Scientist: The target is an anti-sigma factor antagonist from Geodermatophilaceae: MTATWTGPPPPELIFVTTERAAAGCRVSVVGEVDCSTAPRLTESIDAVLATGPAELVVDLAGVSFLDSAGLHALVTAHGRAEQQGIRMRVLVGTRAVLRPIQVTGLEAVLGVEYVEPGAGSPA

The starting nanobody, numbered sequentially like the target, is: EVQLAESGGGLVEPGGSLRLSCAASGRIFGIYLMGWGRQAPGKQRELVATIIDSGRAYYVDSVKGRFTISRDNAKNTVYLQMNSLKPEDTAVYYCNALAYDEGDNLVFSWGQGTQVTVSS

Structure prediction before any mutation:
């Protein structure tokens, strides 16, 4: 007899979703990005890059924490996008995510935009 | 962690030029980004120019067209050519780097700084 699970699936540390639009692709992340979760983000971005969009938006507005592993994932994604001529932008929604990017000099490199919570995403 | 050593600062008249250099040393597992920040008396340190390992460079608006950043990846060295210097460029200029550590984490470091003074 299998146990019945009637609640939501076990919590994951992050949720990553992908949305394709006419102008490009959007990868949205909710949760915390650290060494245990960053590979999931990288895999999702790599899959999008393989489709050859004109633009990639990495939407971190739902991210509450970003450490060096998260920075590493974004740097890697940017390098791969740049090699393919894909314009990449990063949306952030909290100071906890914005500050590590700013103090490391990555704000201009990653094309970061600050997005008010609940404001919706530019495409 | 990498160590950063700046050189090339000095006193120059308005309109003059200086070239700053910064070499990274220590245990280096790769350097993604190198750059320059500056801190004027009584002000907070601000980023000025950044160059990533591919050679793409980024500048703050106040120095665009006057400053040029470049790097020599083989020497782990970054340069800042500063032309058309103005008194408001007077500051301690600090080198920075975002480098990989042994565990493949990115670590951001600052150098000790070199004084640039622009005055008559």
């Amino acid at each position: 007899m299998t146990a019945t699970w009637t609640g939501p699936p076990p919590p994951e540390l992050i949720f990553v979703t992908t949305e394709r639009a006419a102008a490009g692709c959007r990868v949205s992340v909710v949760g915390e990005v650290d060494c245990s979760t960053a590979p999931r983000l990288t895999e999702s971005i790599d899959a999008v890059l393989a489709t050859g969009p004109a633009e990639l938006v990495v939407d971190l507005a739902g991210v509450s924490f970003l450490d060096s592993a998260g920075l590493h994932a974004l740097v890697t994604a940017h390098g791969r996008a740049e090699q393919q001529g894909i314009r990449m932008r990063v949306l952030v929604g909290t100071r906890a995510v914005l500050r590590p990017i700013q103090v490391t000099g990555l704000e201009a490199v990653l094309g970061v935009e600050y997005v008010e919570p609940g404001a919706g995403s530019p495409a | 962690e990498v160590q950063l050593a700046e050189s090339g600062g000095g006193l120059v008249e308005p309109g003059g030029s200086l070239r700053l250099s910064c070499a990274a040393s220590g245990r280096i597992f790769g350097i993604y980004l190198m750059g320059w920040g500056r801190q004027a008396p009584g002000k907070q340190r601000e980023l000025v120019a950044t160059i990533i390992d591919s050679g793409r460079a980024y500048y703050v608006d106040s120095v665009k067209g006057r400053f040029t950043i470049s790097r020599d990846n083989a020497k782990n060295t970054v340069y800042l050519q500063m032309n058309s210097l103005k008194p408001e460029d007077t500051a301690v200029y600090y080198c920075n780097a975002l480098a990989y550590d042994e565990g493949d984490n990115l670590v951001f470091s600052w150098g000790q700084g070199t004084q640039v003074t622009v005055s008559s």

Colleague: All structures and binding effects here are computed predictions that experiments would still have to confirm.

Scientist: What does E102→L do? This glutamate in the binder's CDR3 makes no lasting contact with the target.

Colleague: It is predicted to stabilize the complex, so the mutant becomes the working design. The leucine makes no lasting contact either, which leaves the gain unexplained.

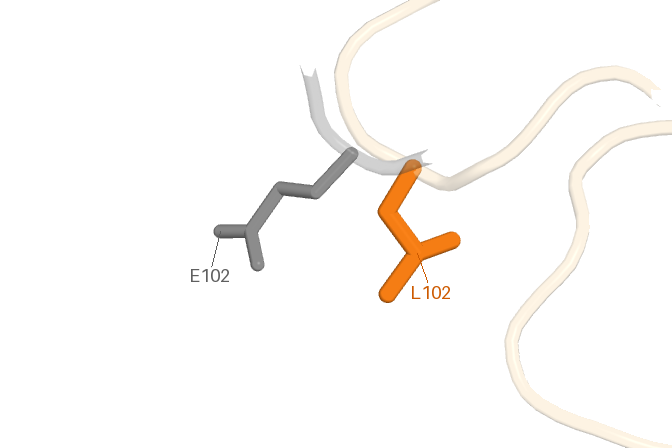
E102→L, with no target residue near enough to draw; close-ups show old side chains in gray, new ones in orange and target residues in blue. The close-ups each come from a single predicted structure, whose polar contacts are dashed; only those that persist from model to model count as bonds in the text.

Scientist: How about Y58→I, D104→E and L106→G? In CDR2, Y58 lies against the target's A108 and V109. In CDR3, D104 hydrogen-bonds to target H72, and the binder's L106 touches target L71, H72 and V75.

Colleague: Together they are predicted to destabilize the complex greatly, and no reliable binding arrangement emerges. Glycine removes a hydrophobic side chain, isoleucine an aromatic ring, and glutamate lengthens a hydrogen-bonding partner. Any of these could be responsible.

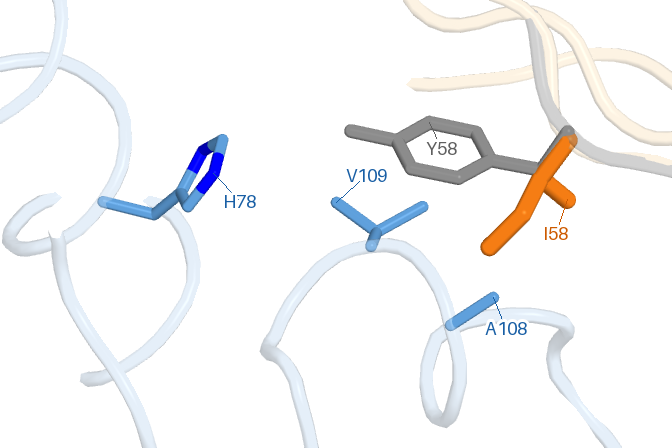
Y58→I, overlaid on the earlier pose, with target H78, A108 and V109.

Scientist: And F29→A, Y32→F and Y100→F? In CDR1, F29 has no steady partner, while Y32 touches the target's V75, L106 and V109 and hydrogen-bonds to its H78. Y100, in CDR3, rests on target H72.

Colleague: This mutant is predicted to stabilize the complex, and all three mutations join E102→L in the working design. A29 stays out of contact. F32 keeps the hydrophobic partners and meets H78 without the hydrogen bond, while F100 touches both H72 and V75. The binder's L106 loses V75, and its D53 comes near the like-charged target E82. Plain rings may suit this largely nonpolar surface, but no single mutation can take the credit.

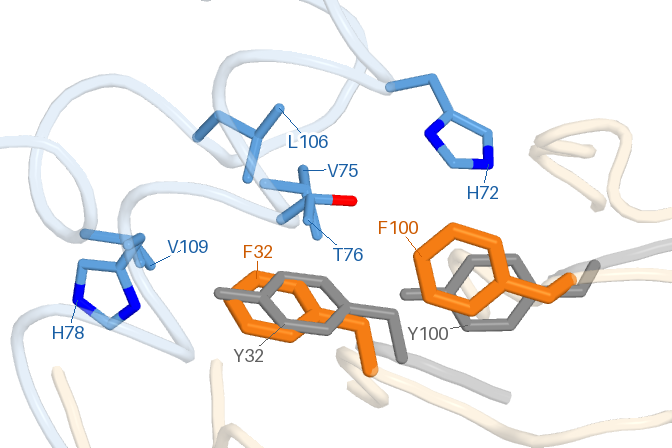
Y32→F and Y100→F, with target H72, V75, H78, L106 and V109.

Scientist: What about R56→F, F100→R and L106→P? R56, in CDR2, forms a salt bridge with target E82. F100 covers target H72 and V75, and the binder's L106 touches L71 and H72.

Colleague: The prediction is a severely destabilized complex, with no dependable pose. Losing the salt bridge, putting a charge by a valine and constraining CDR3 with proline are all plausible causes.

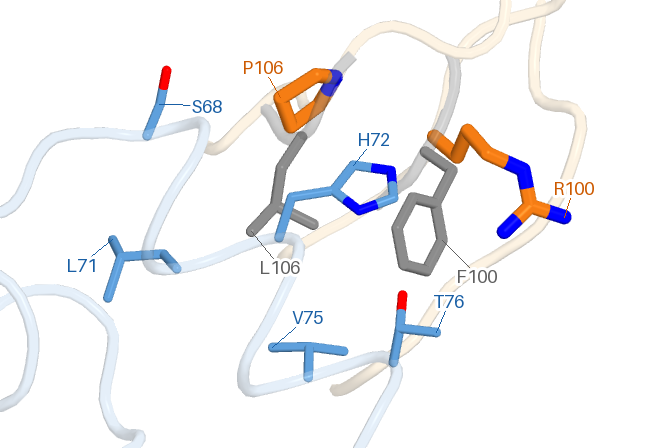
L106→P and F100→R, overlaid on the earlier pose, with target L71, H72 and V75.

Scientist: Does G30→S matter? That CDR1 glycine has no steady target contact.

Colleague: Predicted stability is essentially unchanged, so the working design keeps glycine. Serine finds no partner either, and the loop seems to have room for it.

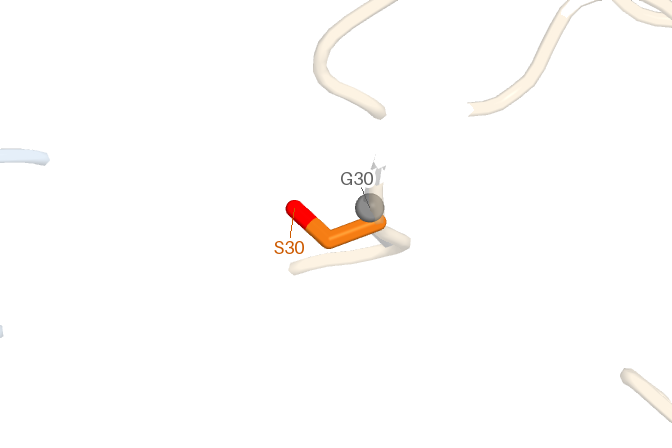
G30→S, with no target residue close enough to draw.

Scientist: And G55→L, at a CDR2 glycine that also lacks a steady contact?

Colleague: That is predicted to destabilize the complex sharply, and the binder has no trustworthy placement. The contacts don't account for it. Glycine can permit unusual backbone angles, but nothing here establishes that this loop needs them.

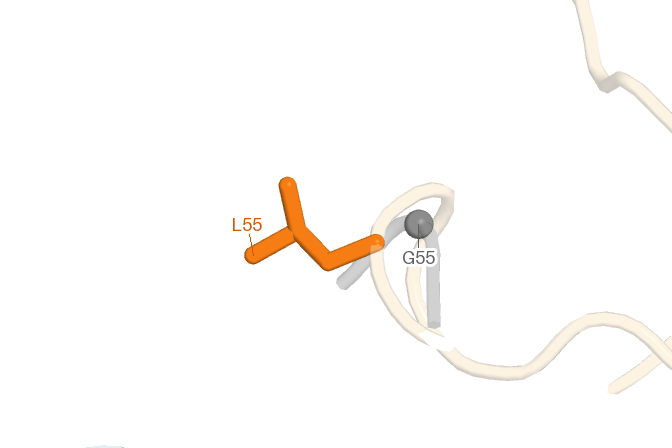
G55→L, overlaid on the earlier pose, with no target residue close enough to draw.

Scientist: What happens with I52→T? This CDR2 isoleucine sits against target V109.

Colleague: The complex is predicted to be about as stable as before, and isoleucine stays. Threonine still touches V109, which the binder's L33 now reaches too. Its branched shape and methyl group probably preserve enough of the packing.

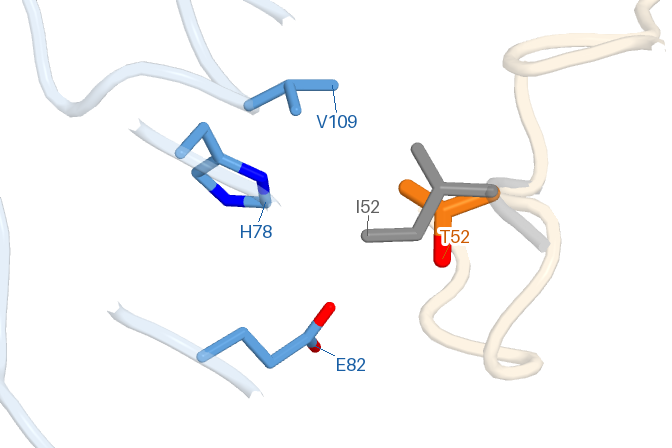
I52→T, with target H78, E82 and V109.

Scientist: Suppose I52→T comes with G55→L and G103→D. I52 touches target V109, while neither G55 nor CDR3's G103 has a steady partner.

Colleague: The combination is predicted to leave stability about level, and it isn't kept. T52 and the binder's L33 touch V109, while L55 and D103 make no lasting contact. So leucine at 55 is tolerated in this company, for reasons the contacts don't reveal, and glycine there is not an absolute requirement.

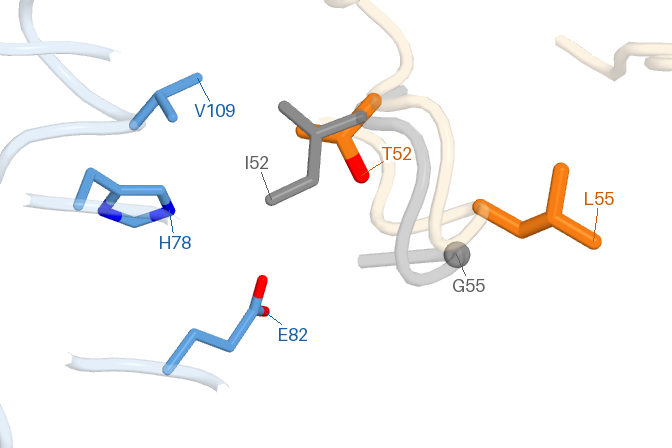
I52→T and G55→L, with target H78, E82 and V109.

Scientist: And G103→D alone, at that same non-contacting position?

Colleague: It is predicted neither to stabilize nor to destabilize the complex appreciably, so glycine remains. The aspartate engages nothing on the target, which probably explains why its charge matters so little.

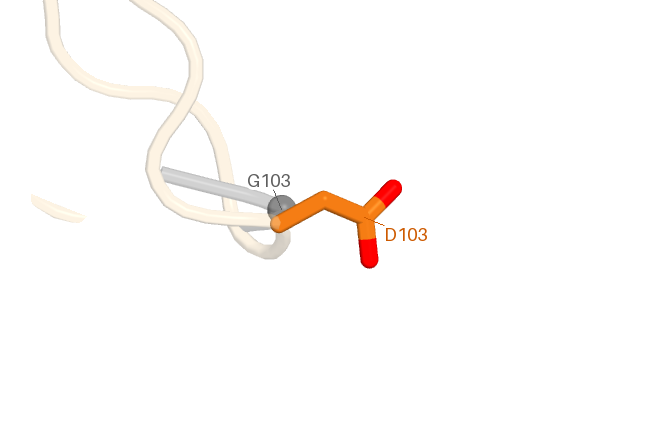
G103→D, with no target residue close enough to draw.

Scientist: Take F32→V, L98→F and F108→Y. F32 touches the target's V75, H78, L106 and V109. In CDR3, L98 meets target L106, and F108 meets target V103 and T104.

Colleague: They are predicted to destabilize the complex heavily, leaving no credible pose. Valine may underfill the ring's space, phenylalanine may crowd position 98, or the new hydroxyl may fit poorly. Their effects can't be separated.

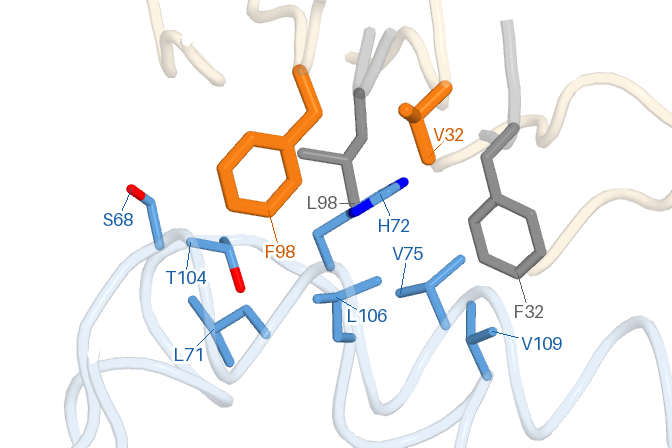
F32→V and L98→F, with target residues including V75, T104, L106 and V109.

Scientist: What of F32→Y, F100→I and D104→E? F32 lies on the target patch around V75 and H78, F100 on H72 and V75, and D104 holds H72 through packing and hydrogen bonds, including a backbone bond.

Colleague: This set is predicted to destabilize the complex, though less drastically, and is dropped. Y32 regains its hydrogen bond to H78, but I100 loses V75 and E104 only grazes H72. The binder's D53 also moves away from E82. A looser hold on the helix carrying H72 is a likely cause, although no mutation is isolated.

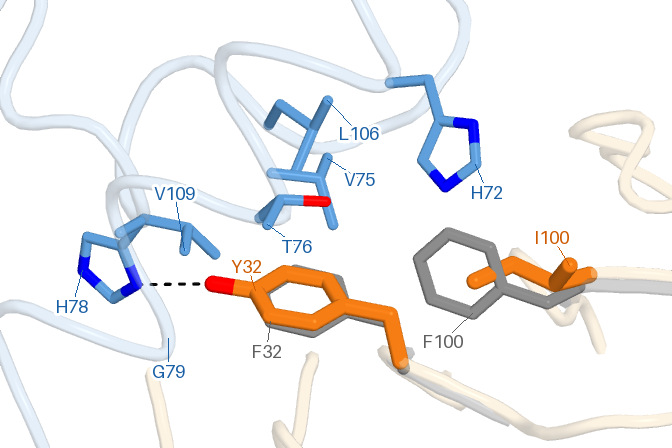
F32→Y and F100→I, with target H72, V75, H78, L106 and V109.

Scientist: How does R56→Y fare, replacing the arginine paired with target E82?

Colleague: A large destabilization is predicted, and the binder can't be placed with confidence. Tyrosine has no positive charge to offer the glutamate, so this single mutation suggests the salt bridge matters.

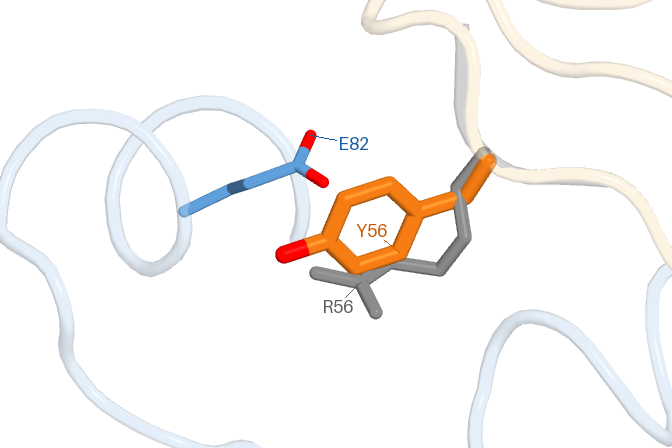
R56→Y, overlaid on the earlier pose, with target E82.

Scientist: What if R56→Y is joined by I52→R and Y58→I? The original residues touch target E82, V109, and the A108 and V109 pair, respectively.

Colleague: The mutant is predicted to destabilize the complex strongly. The pose shifts, with R52 bridging to E82, hydrogen-bonding to H78 and touching V109. Y56 has no steady partner, and I58 keeps only A108. The binder's S54 loses its hydrogen bond to E82, D53 leaves that residue, and D104 no longer nestles against H72. A relocated salt bridge apparently can't make up for the other changes.

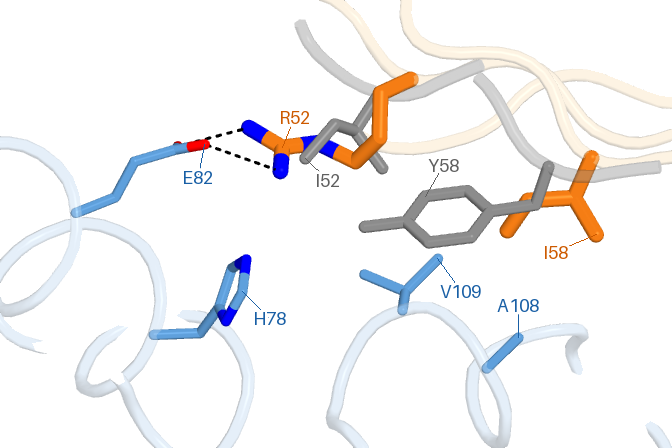
I52→R and Y58→I, with target H78, E82, A108 and V109.

Scientist: Consider L33→Y, I52→R and F108→H. L33, in CDR1, touches the target's L106, I52 its V109, and F108 its V103 and T104.

Colleague: Predicted stability falls steeply, and no convincing pose is found. Each mutation puts a more polar group at a hydrophobic contact, and two add bulk. That may be the trouble, though the blame can't be assigned to one.

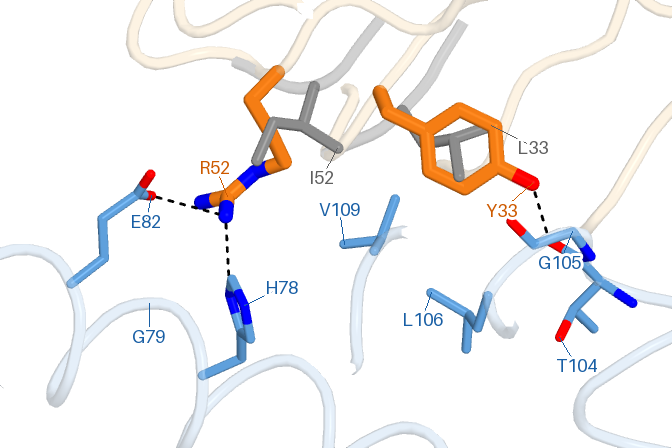
L33→Y and I52→R, with target residues including E82, T104, L106 and V109.

Scientist: And I52→Q, Y58→L and L106→Y? I52 and Y58 share target V109, Y58 also touches A108, and the binder's L106 meets target L71 and H72.

Colleague: These are predicted to destabilize the complex badly, leaving its geometry uncertain. Glutamine and leucine may cover V109 poorly, or tyrosine may be too large beside L71.

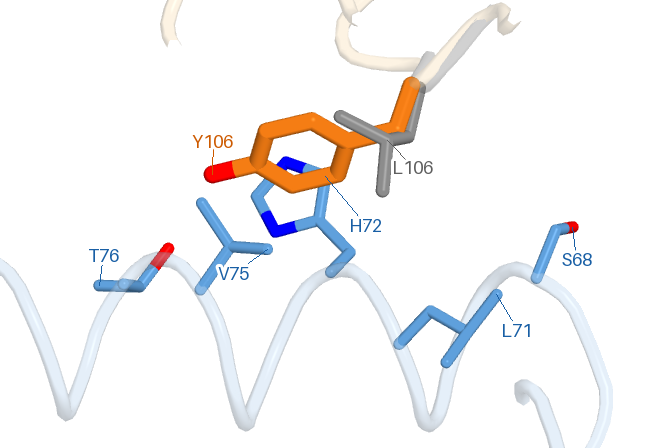
L106→Y, overlaid on the earlier pose, with target L71, H72 and V75.

Scientist: What does I52→S do to the residue that touches target V109?

Colleague: It is predicted to destabilize the complex, without the size of those steep losses. Serine makes no steady contact, although the binder's L33 picks up V109 and D53 moves away from E82. Since threonine is tolerated, its extra methyl group probably supplies packing that serine can't.

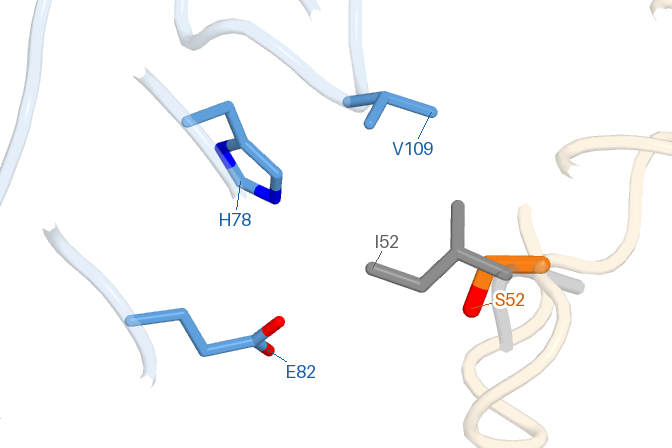
I52→S, with target H78, E82 and V109.

Scientist: How about Y58→Q alone, where the ring spans target A108 and V109?

Colleague: By prediction, it destabilizes the complex greatly. Glutamine retains A108 but loses V109. A flexible, polar side chain seems a poor substitute for a broad ring on this nonpolar patch.

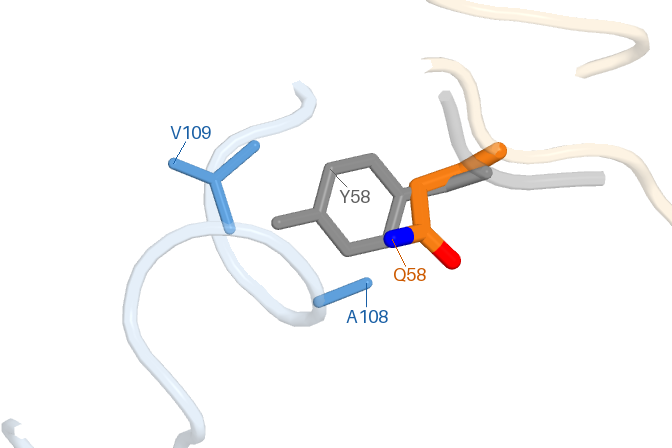
Y58→Q, with target A108 and V109.

Scientist: And Y58→R, at that same contact with A108 and V109?

Colleague: Arginine is also predicted to destabilize the complex severely, this time with no reliable pose. Its length apparently can't replace the ring's surface, and neither target residue can pair with its charge.

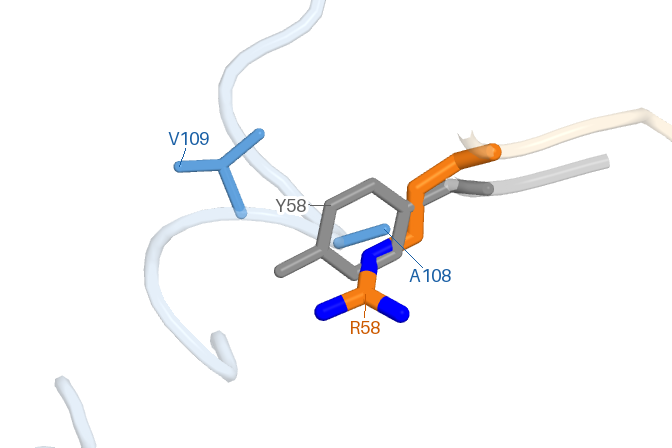
Y58→R, with target A108 and V109.

Scientist: Which design comes out best overall?

Colleague: The working design with F29→A, Y32→F, Y100→F and E102→L. It is predicted to form a much more stable complex than the starting nanobody, with a confidently modelled interface: EVQLAESGGGLVEPGGSLRLSCAASGRIAGIFLMGWGRQAPGKQRELVATIIDSGRAYYVDSVKGRFTISRDNAKNTVYLQMNSLKPEDTAVYYCNALAFDLGDNLVFSWGQGTQVTVSS

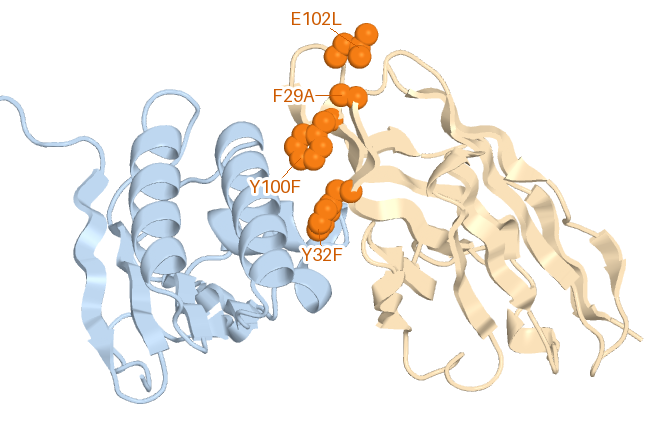
The whole final complex, with the target pale blue, the binder pale orange and side chains that differ from the start as orange spheres.

Scientist: So what does this target want from a binder?

Colleague: The predictions favor hydrophobic cover for its helical surface, with polar partners at E82 and H72. The clearest evidence is in the binder's CDR2: tyrosine at 58 over target A108 and V109, arginine at 56 for E82, and a branched isoleucine or threonine at 52 against V109. Binder S54 adds a hydrogen bond to E82.

With support only from combined mutations, they also favor phenylalanines at binder positions 32, 100 and 108, leucines at 33, 98 and 106, and aspartate at 104 for target H72. Leucine at 102 helps in the predictions without a visible contact, while positions 30 and 103 accept the substitutions tried.

They argue against removing the charge at 56, replacing the ring at 58, or shrinking 52 to serine. Leucine at 55 is risky too, because its predicted effect depends on the accompanying mutations.